Client: An arginine on a target loop stands out at this site, offering both a positive charge and a long stem to lean against. The target is a DUF1059 domain-containing protein from a Deltaproteobacteria bacterium, and the binder is a nanobody, numbered sequentially along its chain.

Target: MMVKFLVSCRACQRPVMLTARISDPELAELREHLRTAHPAMRLPPSPGVEETLQYFRVEPESGLHEAA

Starting binder: QVQLQQSGGGLVQAGGSLRLSCAASGRTFRILLIGWFRQAPGKEREFVGGIIFIYDRTTYADSVRGRFTISRDDAKATVYLQMNSLKPEDTAVYYCATPSGSILSLDLSDMDIWGQGTQVTVSS

Predicted structure:
Amino acid sequence: MMVKFLVSCRACQRPVMLTARISDPELAELREHLRTAHPAMRLPPSPGVEETLQYFRVEPESGLHEAA
Amino acid sequence: QVQLQQSGGGLVQAGGSLRLSCAASGRTFRILLIGWFRQAPGKEREFVGGIIFIYDRTTYADSVRGRFTISRDDAKATVYLQMNSLKPEDTAVYYCATPSGSILSLDLSDMDIWGQGTQVTVSS
Repeated sequence: MMVKFLVSCRACQRPVMLTARISDPELAELREHLRTAHPAMRLPPSPGVEETLQYFRVEPESGLHEAA
Repeated sequence: QVQLQQSGGGLVQAGGSLRLSCAASGRTFRILLIGWFRQAPGKEREFVGGIIFIYDRTTYADSVRGRFTISRDDAKATVYLQMNSLKPEDTAVYYCATPSGSILSLDLSDMDIWGQGTQVTVSS
């Protein structure tokens, strides 16, 4: 079973990607979304992983279970 | 840099419960998630469940959903796998794992840092 993540922008609520993996290419796409859709944001030139991800909601699409 | 030390496990009767522990040490602030995997004799290692720390989200394989629960204790840098309603088919070596880089993935092929493994044996 491959776990996929639905990634949505917290600022505009739009889904940006559905992916099994978030690494450098996916982070670049997420940063591009912030720069183009939300230019008022002050994103550093090379934001870290957590700096980038704080603007997104990342939810496992399948296998999701409510925490006990 | 990051090490995962497992504990818990053992022999239990069907219907019983066990809690496995996965304690992280080293540069733990870089850990984005922990995945749990298991490998039964003669089978491939398979995903059991995972926890994504930044979003406090858990996900589970269908075979364990509703019976297994992942939780954490941030003060101890430890993740737990609570296993309830255990069945003989849950018999396996259980592993916790995480990628070594800044990768958010629960896929087996992205896991680079592994715990040493913990045997769980469920008797009928």

Consultant: That is the target's Arg21, which pairs with Asp110 in the binder's CDR3 loop. All structures and verdicts here come from computation, not measurement. Each mutant is compared with the template, the best design so far.

Client: How would I54V, T59Y and L104S change engagement with the target?

Consultant: They greatly weaken predicted engagement, leaving no reliable pose. In the template, CDR2's Ile54 and Thr59 touch target Glu50 and Pro60, while CDR3's Leu104 rests against target Phe5 and Ile22. Serine would give up that greasy contact, though any of the swaps could be responsible.

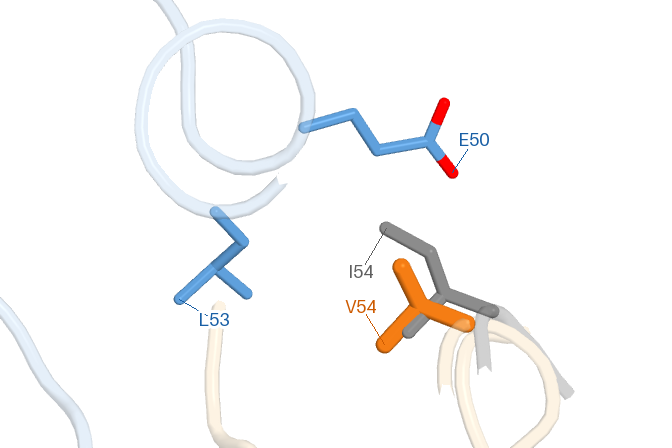
I54V is laid onto the earlier pose near target Glu50 and Leu53, with the old side chain gray, the new orange and the target blue. Only one of the repeated predictions is pictured each time, with dashes for its possible hydrogen bonds; some don't hold up in repeat predictions, and the text doesn't count them.

Client: What is the binding consequence of Y55F with R57K, both in CDR2?

Consultant: Enhanced binding is predicted, and this becomes the template. Phe55 gives up tyrosine's hydrogen bonds to the target backbone but lies against target Leu53 and Val58. Lys57 forms a salt bridge with target Glu59 and leans on Pro60, which arginine only grazed. Either swap could supply the gain.

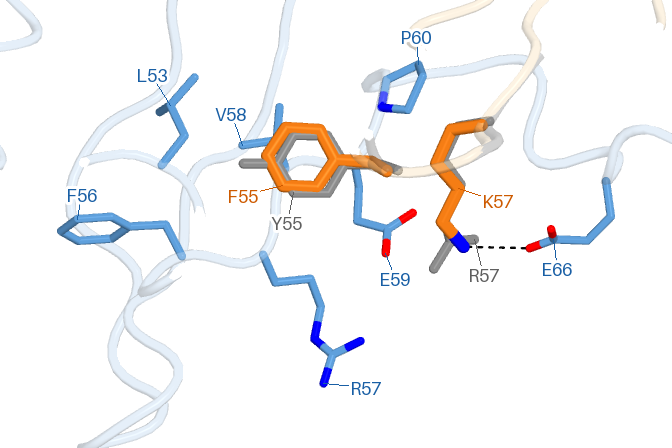
Y55F and R57K are shown with target Leu53, Val58, Glu59 and Pro60.

Client: Do I31T, I34T and G101R tighten or loosen the complex?

Consultant: They tighten the modelled complex, and all are carried forward. Neither CDR1 position makes lasting contact before or after, and CDR3's new Arg101 sits near the like-charged target Arg21. Binder Ile103 gains contact with target Ser23, but the contacts hardly explain the improvement.

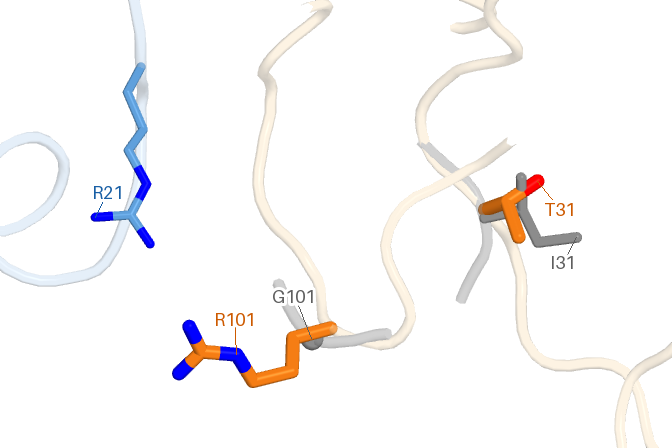
G101R and I31T are shown with target Arg21.

Client: With K57R and D110K, does the binder hold on any differently?

Consultant: Yes, it is predicted to lose hold badly, with no dependable pose. The template's Lys57 pairs with target Glu59, and its Asp110 with target Arg21. Lysine at 110 would turn attraction into repulsion, making it the likelier culprit.

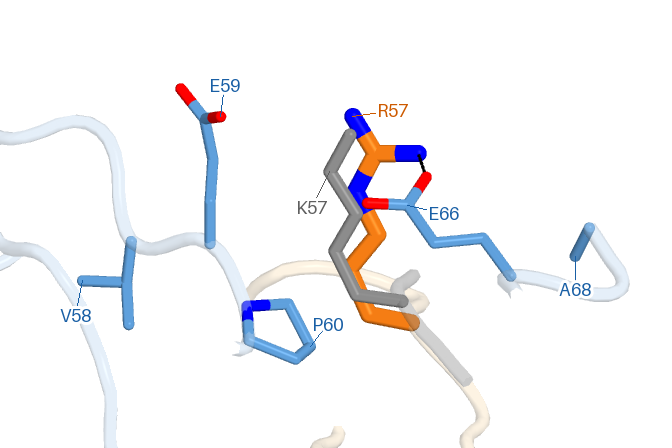
K57R is shown with target Val58, Glu59 and Pro60.

Client: Is L32K with L106A favourable or unfavourable?

Consultant: Strongly unfavourable in the prediction. CDR1's Leu32 touches target Val49 and Glu50, whereas lysine finds no steady partner. In CDR3, Ala106 keeps target Val3 but cannot reach Phe5. Binder Thr31 picks up the Val49 region, yet Ser105 and Asp110 lose their packing against target Arg21. Lost hydrophobic contact plausibly unsettles the interface.

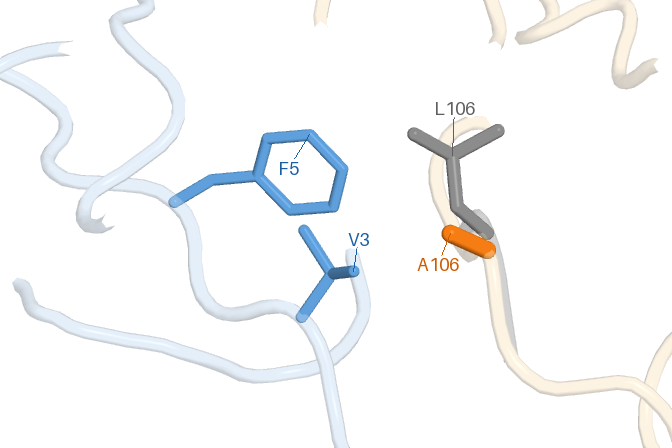
L106A is shown with target Val3 and Phe5.

Client: How would I54Y and D110E affect engagement?

Consultant: They weaken predicted engagement. Tyr54 keeps isoleucine's contacts with target Glu50 and Leu53 and adds Gln54. Glu110 preserves the salt bridge to target Arg21 but no longer nestles against it, so the longer acid may fit less well.

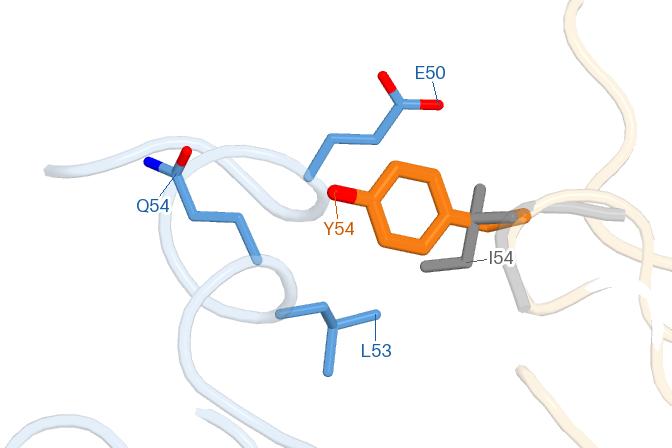
I54Y is shown with target Glu50, Leu53 and Gln54.

Client: What do R30E and F55W mean for binding?

Consultant: Sharply reduced binding is expected. CDR1's Arg30 only brushes target Glu50, and glutamate makes no lasting contact. Trp55 retains target Leu53 and Val58 and adds a hydrogen bond to Phe56's backbone. However, binder Lys57, Thr59 and Ile103 lose contacts with target Pro60, Ser62 and Ser23 respectively, suggesting that the binder sits less well overall.

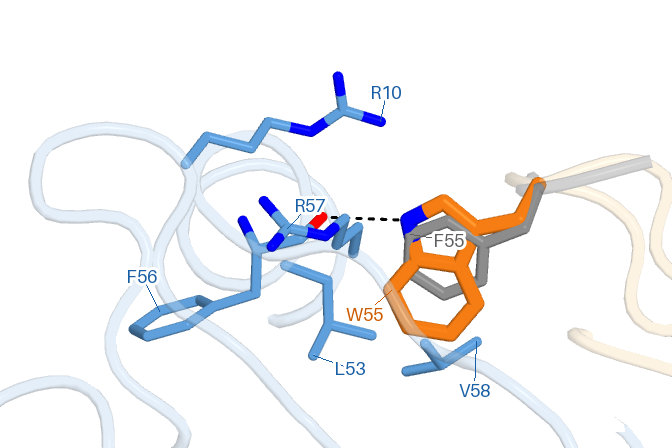
F55W is shown with target Leu53, Phe56 and Val58.

Client: Do F55D, K57P and D110S tighten or loosen things?

Consultant: Neither; the modelled complex fares about the same, so the template stays. Asp55 trades hydrophobic contact for a salt bridge with target Arg10. Pro57 keeps target Pro60 but loses the Glu59 bridge, and Ser110 holds target Arg21 by a hydrogen bond instead. Binder Arg65 also pairs with target Glu66, so gains may offset losses.

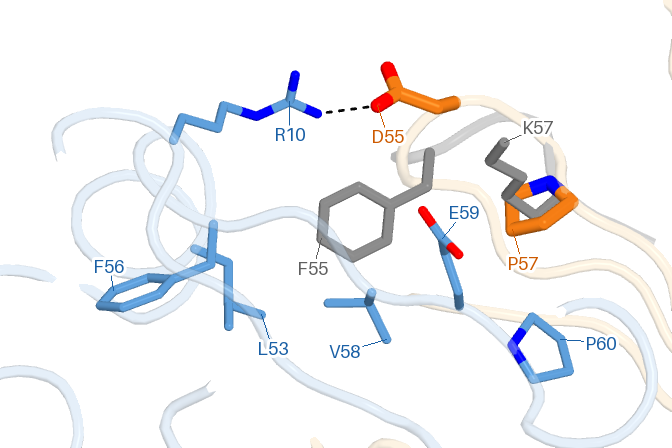
K57P and F55D are shown with target Arg10, Leu53, Val58, Glu59 and Pro60.

Client: Does the hold change with F53W and F55L?

Consultant: Yes, the predicted hold is weaker. CDR2 position 53 has no steady contact with either ring. Leu55 keeps target Val58 but misses Leu53, as does binder Ile54, so thinner coverage of that leucine may matter.

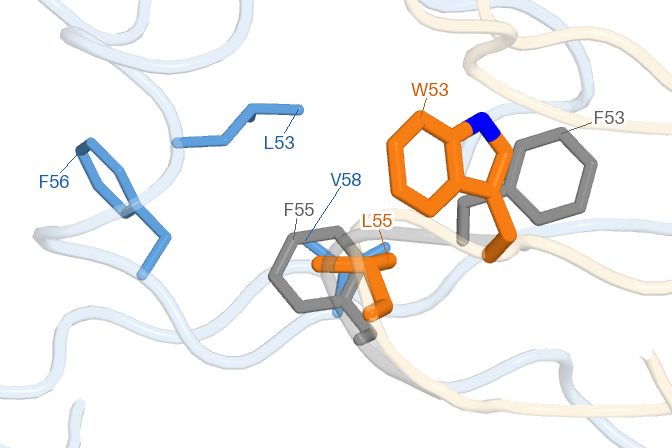
F55L and F53W are shown with target Leu53, Phe56 and Val58.

Client: Is R101E with D110E favourable?

Consultant: It is predicted to be unfavourable. Glu101 removes the like charge near target Arg21 but gains no partner. Glu110 again keeps the bridge without the snug contact. Binder Ser105 gains a hydrogen bond to target Ala20's backbone, while Ile103 leaves target Ser23. Better charge matching on paper is apparently not enough.

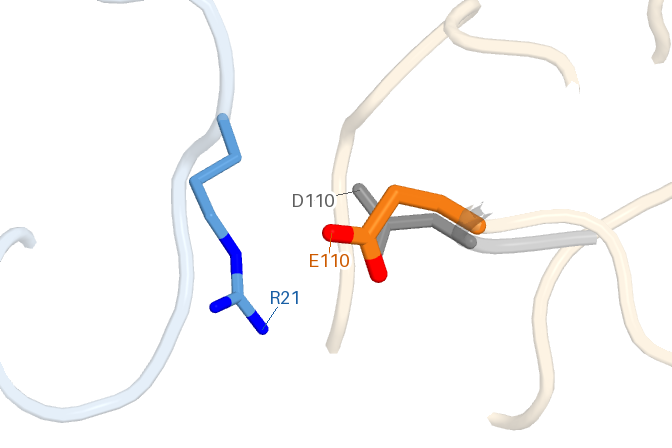
D110E is shown with target Arg21.

Client: How would R101E and I103D change engagement?

Consultant: Predicted engagement falls steeply, and no trustworthy pose emerges. The template's Arg101 lies near target Arg21, and its Ile103 against target Ser23. Two new acids might be unwelcome so close to target Asp24, but that is an inference.

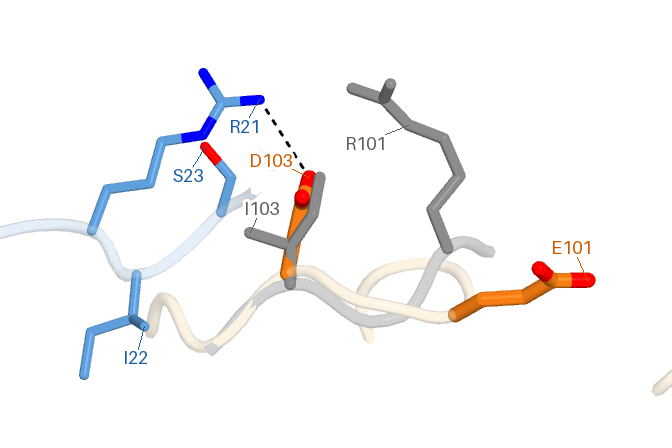
I103D and R101E are shown with target Arg21, Ile22 and Ser23.

Client: What is the consequence of F55L with K57R?

Consultant: Reduced binding is predicted. Arg57 reproduces lysine's contacts with target Glu59 and Pro60, but Leu55 and binder Ile54 again lose target Leu53. Binder Thr59 also slips off target Pro60, and Leu106 off Phe5. The recurring pattern casts suspicion on leucine at 55, although it never appears alone.

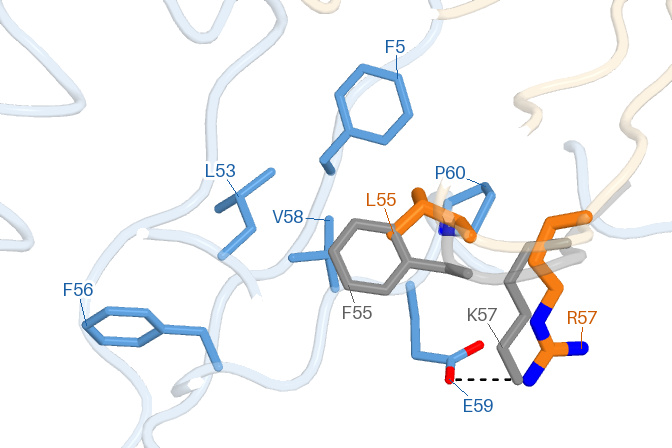
K57R and F55L are shown with target Leu53, Val58, Glu59 and Pro60.

Client: Do L33S, F55G and I103H tighten or loosen the complex?

Consultant: They tighten it in the model, giving a new template with a shifted pose. Where Ile103 touches only target Ser23, His103 also reaches Leu27 and Val49, hydrogen-bonds to Asp24 and pairs backbone to backbone with Ile22. A ring that is also polar seems suited to this mixed surface. Gly55 surrenders its contacts, but binder Ile52 and Ile54 take over target Val58. CDR1 position 33 stays out of contact. Histidine is the tempting explanation, but the swaps share the credit.

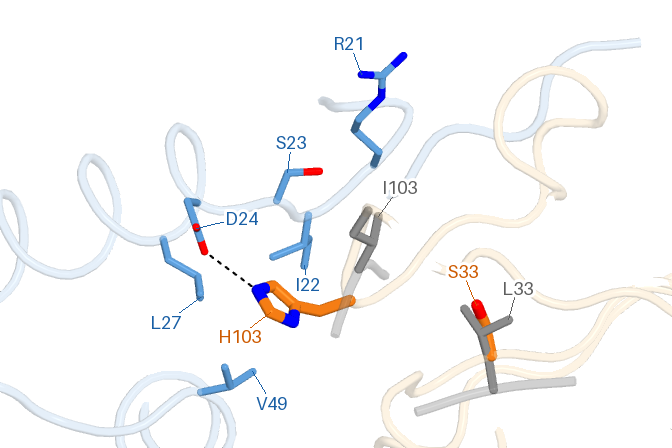
I103H and L33S are shown with target Ile22, Ser23, Asp24, Leu27 and Val49.

Client: Does the binder hold differently with T59Q and D110E?

Consultant: Yes, it is expected to hold less well. Gln59 keeps target Val3 but exchanges threonine's Pro60 contact and Ser62 hydrogen bond for a bond to Glu61's backbone. Glu110 once more bridges to target Arg21 without lying against it. Both longer side chains may sacrifice close fit.

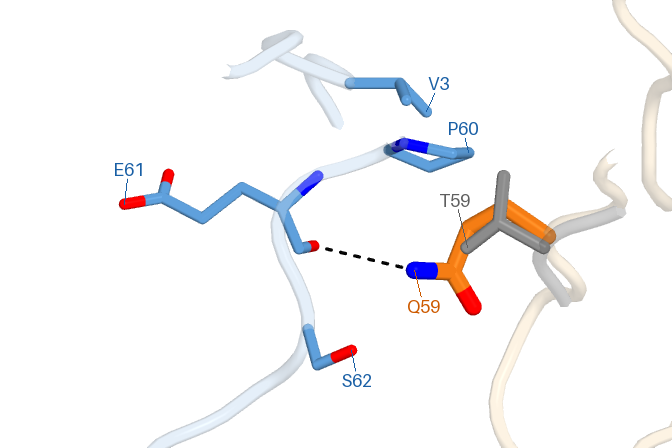
T59Q is shown with target Val3, Pro60, Glu61 and Ser62.

Client: Is H103L with D110W favourable or unfavourable?

Consultant: Very unfavourable, by prediction. Leu103 loses histidine's network and merely skims target Ile22. Trp110 lies against target Arg21 but cannot form a salt bridge. Hydrophobic bulk seems a poor substitute for these polar interactions.

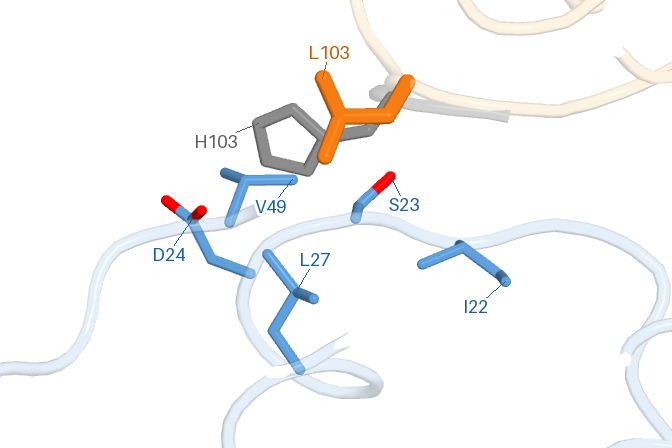
H103L is shown with target Ile22, Ser23, Asp24, Leu27 and Val49.

Client: How would S102D, L104Q and D107I, all in CDR3, alter engagement?

Consultant: They severely weaken predicted engagement, and the pose becomes uncertain. The template's Ser102 touches target Ser23, while Asp107 hardly meets target Met2. Gln104 would put a polar amide where leucine covers target Phe5 and Ile22, a plausible cost.

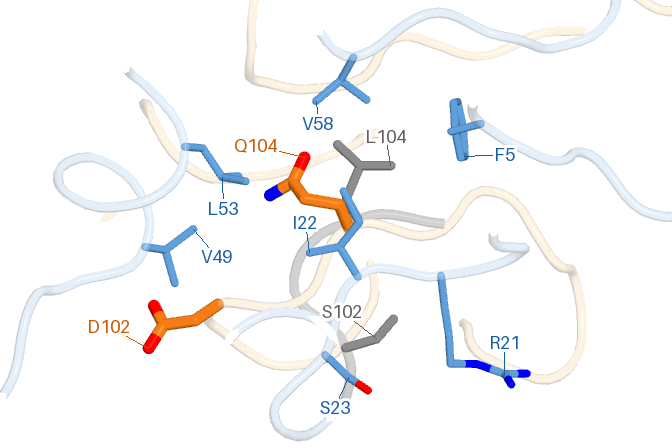
L104Q and S102D are shown with target Phe5, Ile22 and Ser23.

Client: What follows for binding from S102D with L106P?

Consultant: Greatly reduced binding is predicted, without a credible pose. Asp102 would bring charge to serine's contact with target Ser23. Proline would remove leucine's reach to target Val3 and Phe5 and constrain the loop. Either could be responsible.

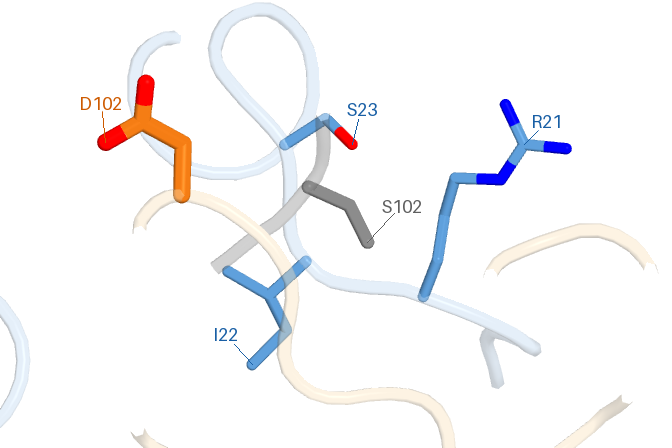
S102D is laid onto the earlier pose beside target Arg21, Ile22 and Ser23.

Client: Do T58S, S102T and S105P tighten or loosen the complex?

Consultant: They loosen the modelled complex drastically, leaving its arrangement unresolved. CDR2's Thr58 only grazes target Pro60, while binder Ser102 and Ser105 rest on target Ser23 and Arg21. Branching at 102 or proline at 105 might distort the backbone that pairs with target Ile22.

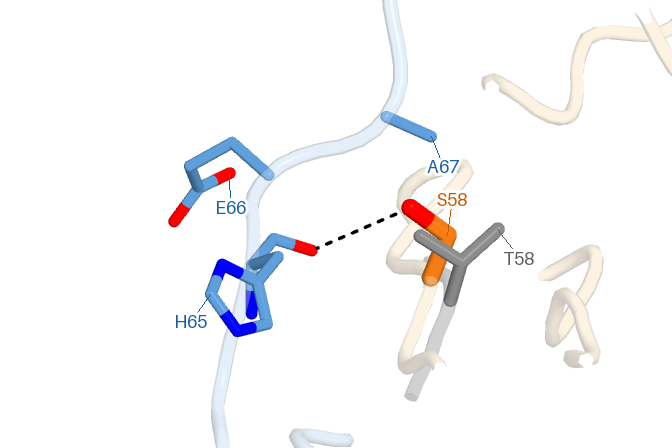
T58S is shown with target His65, Glu66 and Ala67.

Client: Which design comes out best overall?

Consultant: The template carrying I31T, L33S, I34T, Y55G, R57K, G101R and I103H. It is predicted to bind far better than the starting design, with a confidently modelled interface.

Final binder: QVQLQQSGGGLVQAGGSLRLSCAASGRTFRTLSTGWFRQAPGKEREFVGGIIFIGDKTTYADSVRGRFTISRDDAKATVYLQMNSLKPEDTAVYYCATPSRSHLSLDLSDMDIWGQGTQVTVSS

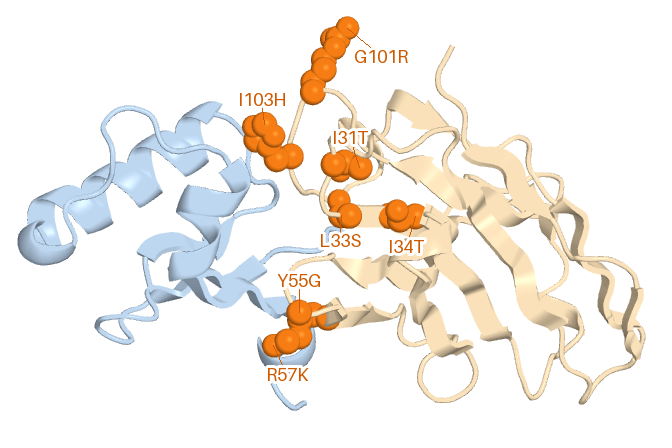
The final complex shows the target in pale blue, the binder in pale orange and side chains that differ from the start as orange spheres.

Client: So what does this target want from a binder?

Consultant: The predictions favor a CDR3 lying along the target's Arg21 to Asp24 stretch, backbone paired with Ile22. They favor histidine at binder 103, leucines at 104 and 106 to cover target Phe5, Ile22 and Val3, and small serines at 102 and 105. Aspartate at 110 supplies both charge and close fit against target Arg21, though serine is tolerated in one combination.

Elsewhere, binder Phe47, Ile52 and Ile54 provide hydrophobic cover for target Met1, Val3, Phe5, Leu53 and Val58. Binder Lys57 and Thr59 meet target Pro60, with the compact threonine also hydrogen-bonding to Ser62. Position 55 needs no side chain in the final pose.

Since the swaps come in groups, the cautions are inferences. The predictions argue against shortening the CDR3 leucines or making them polar, against acids at 102 or 103, and against proline at 105 or 106. They also disfavor leucine at 55, and glutamate, lysine or tryptophan at 110.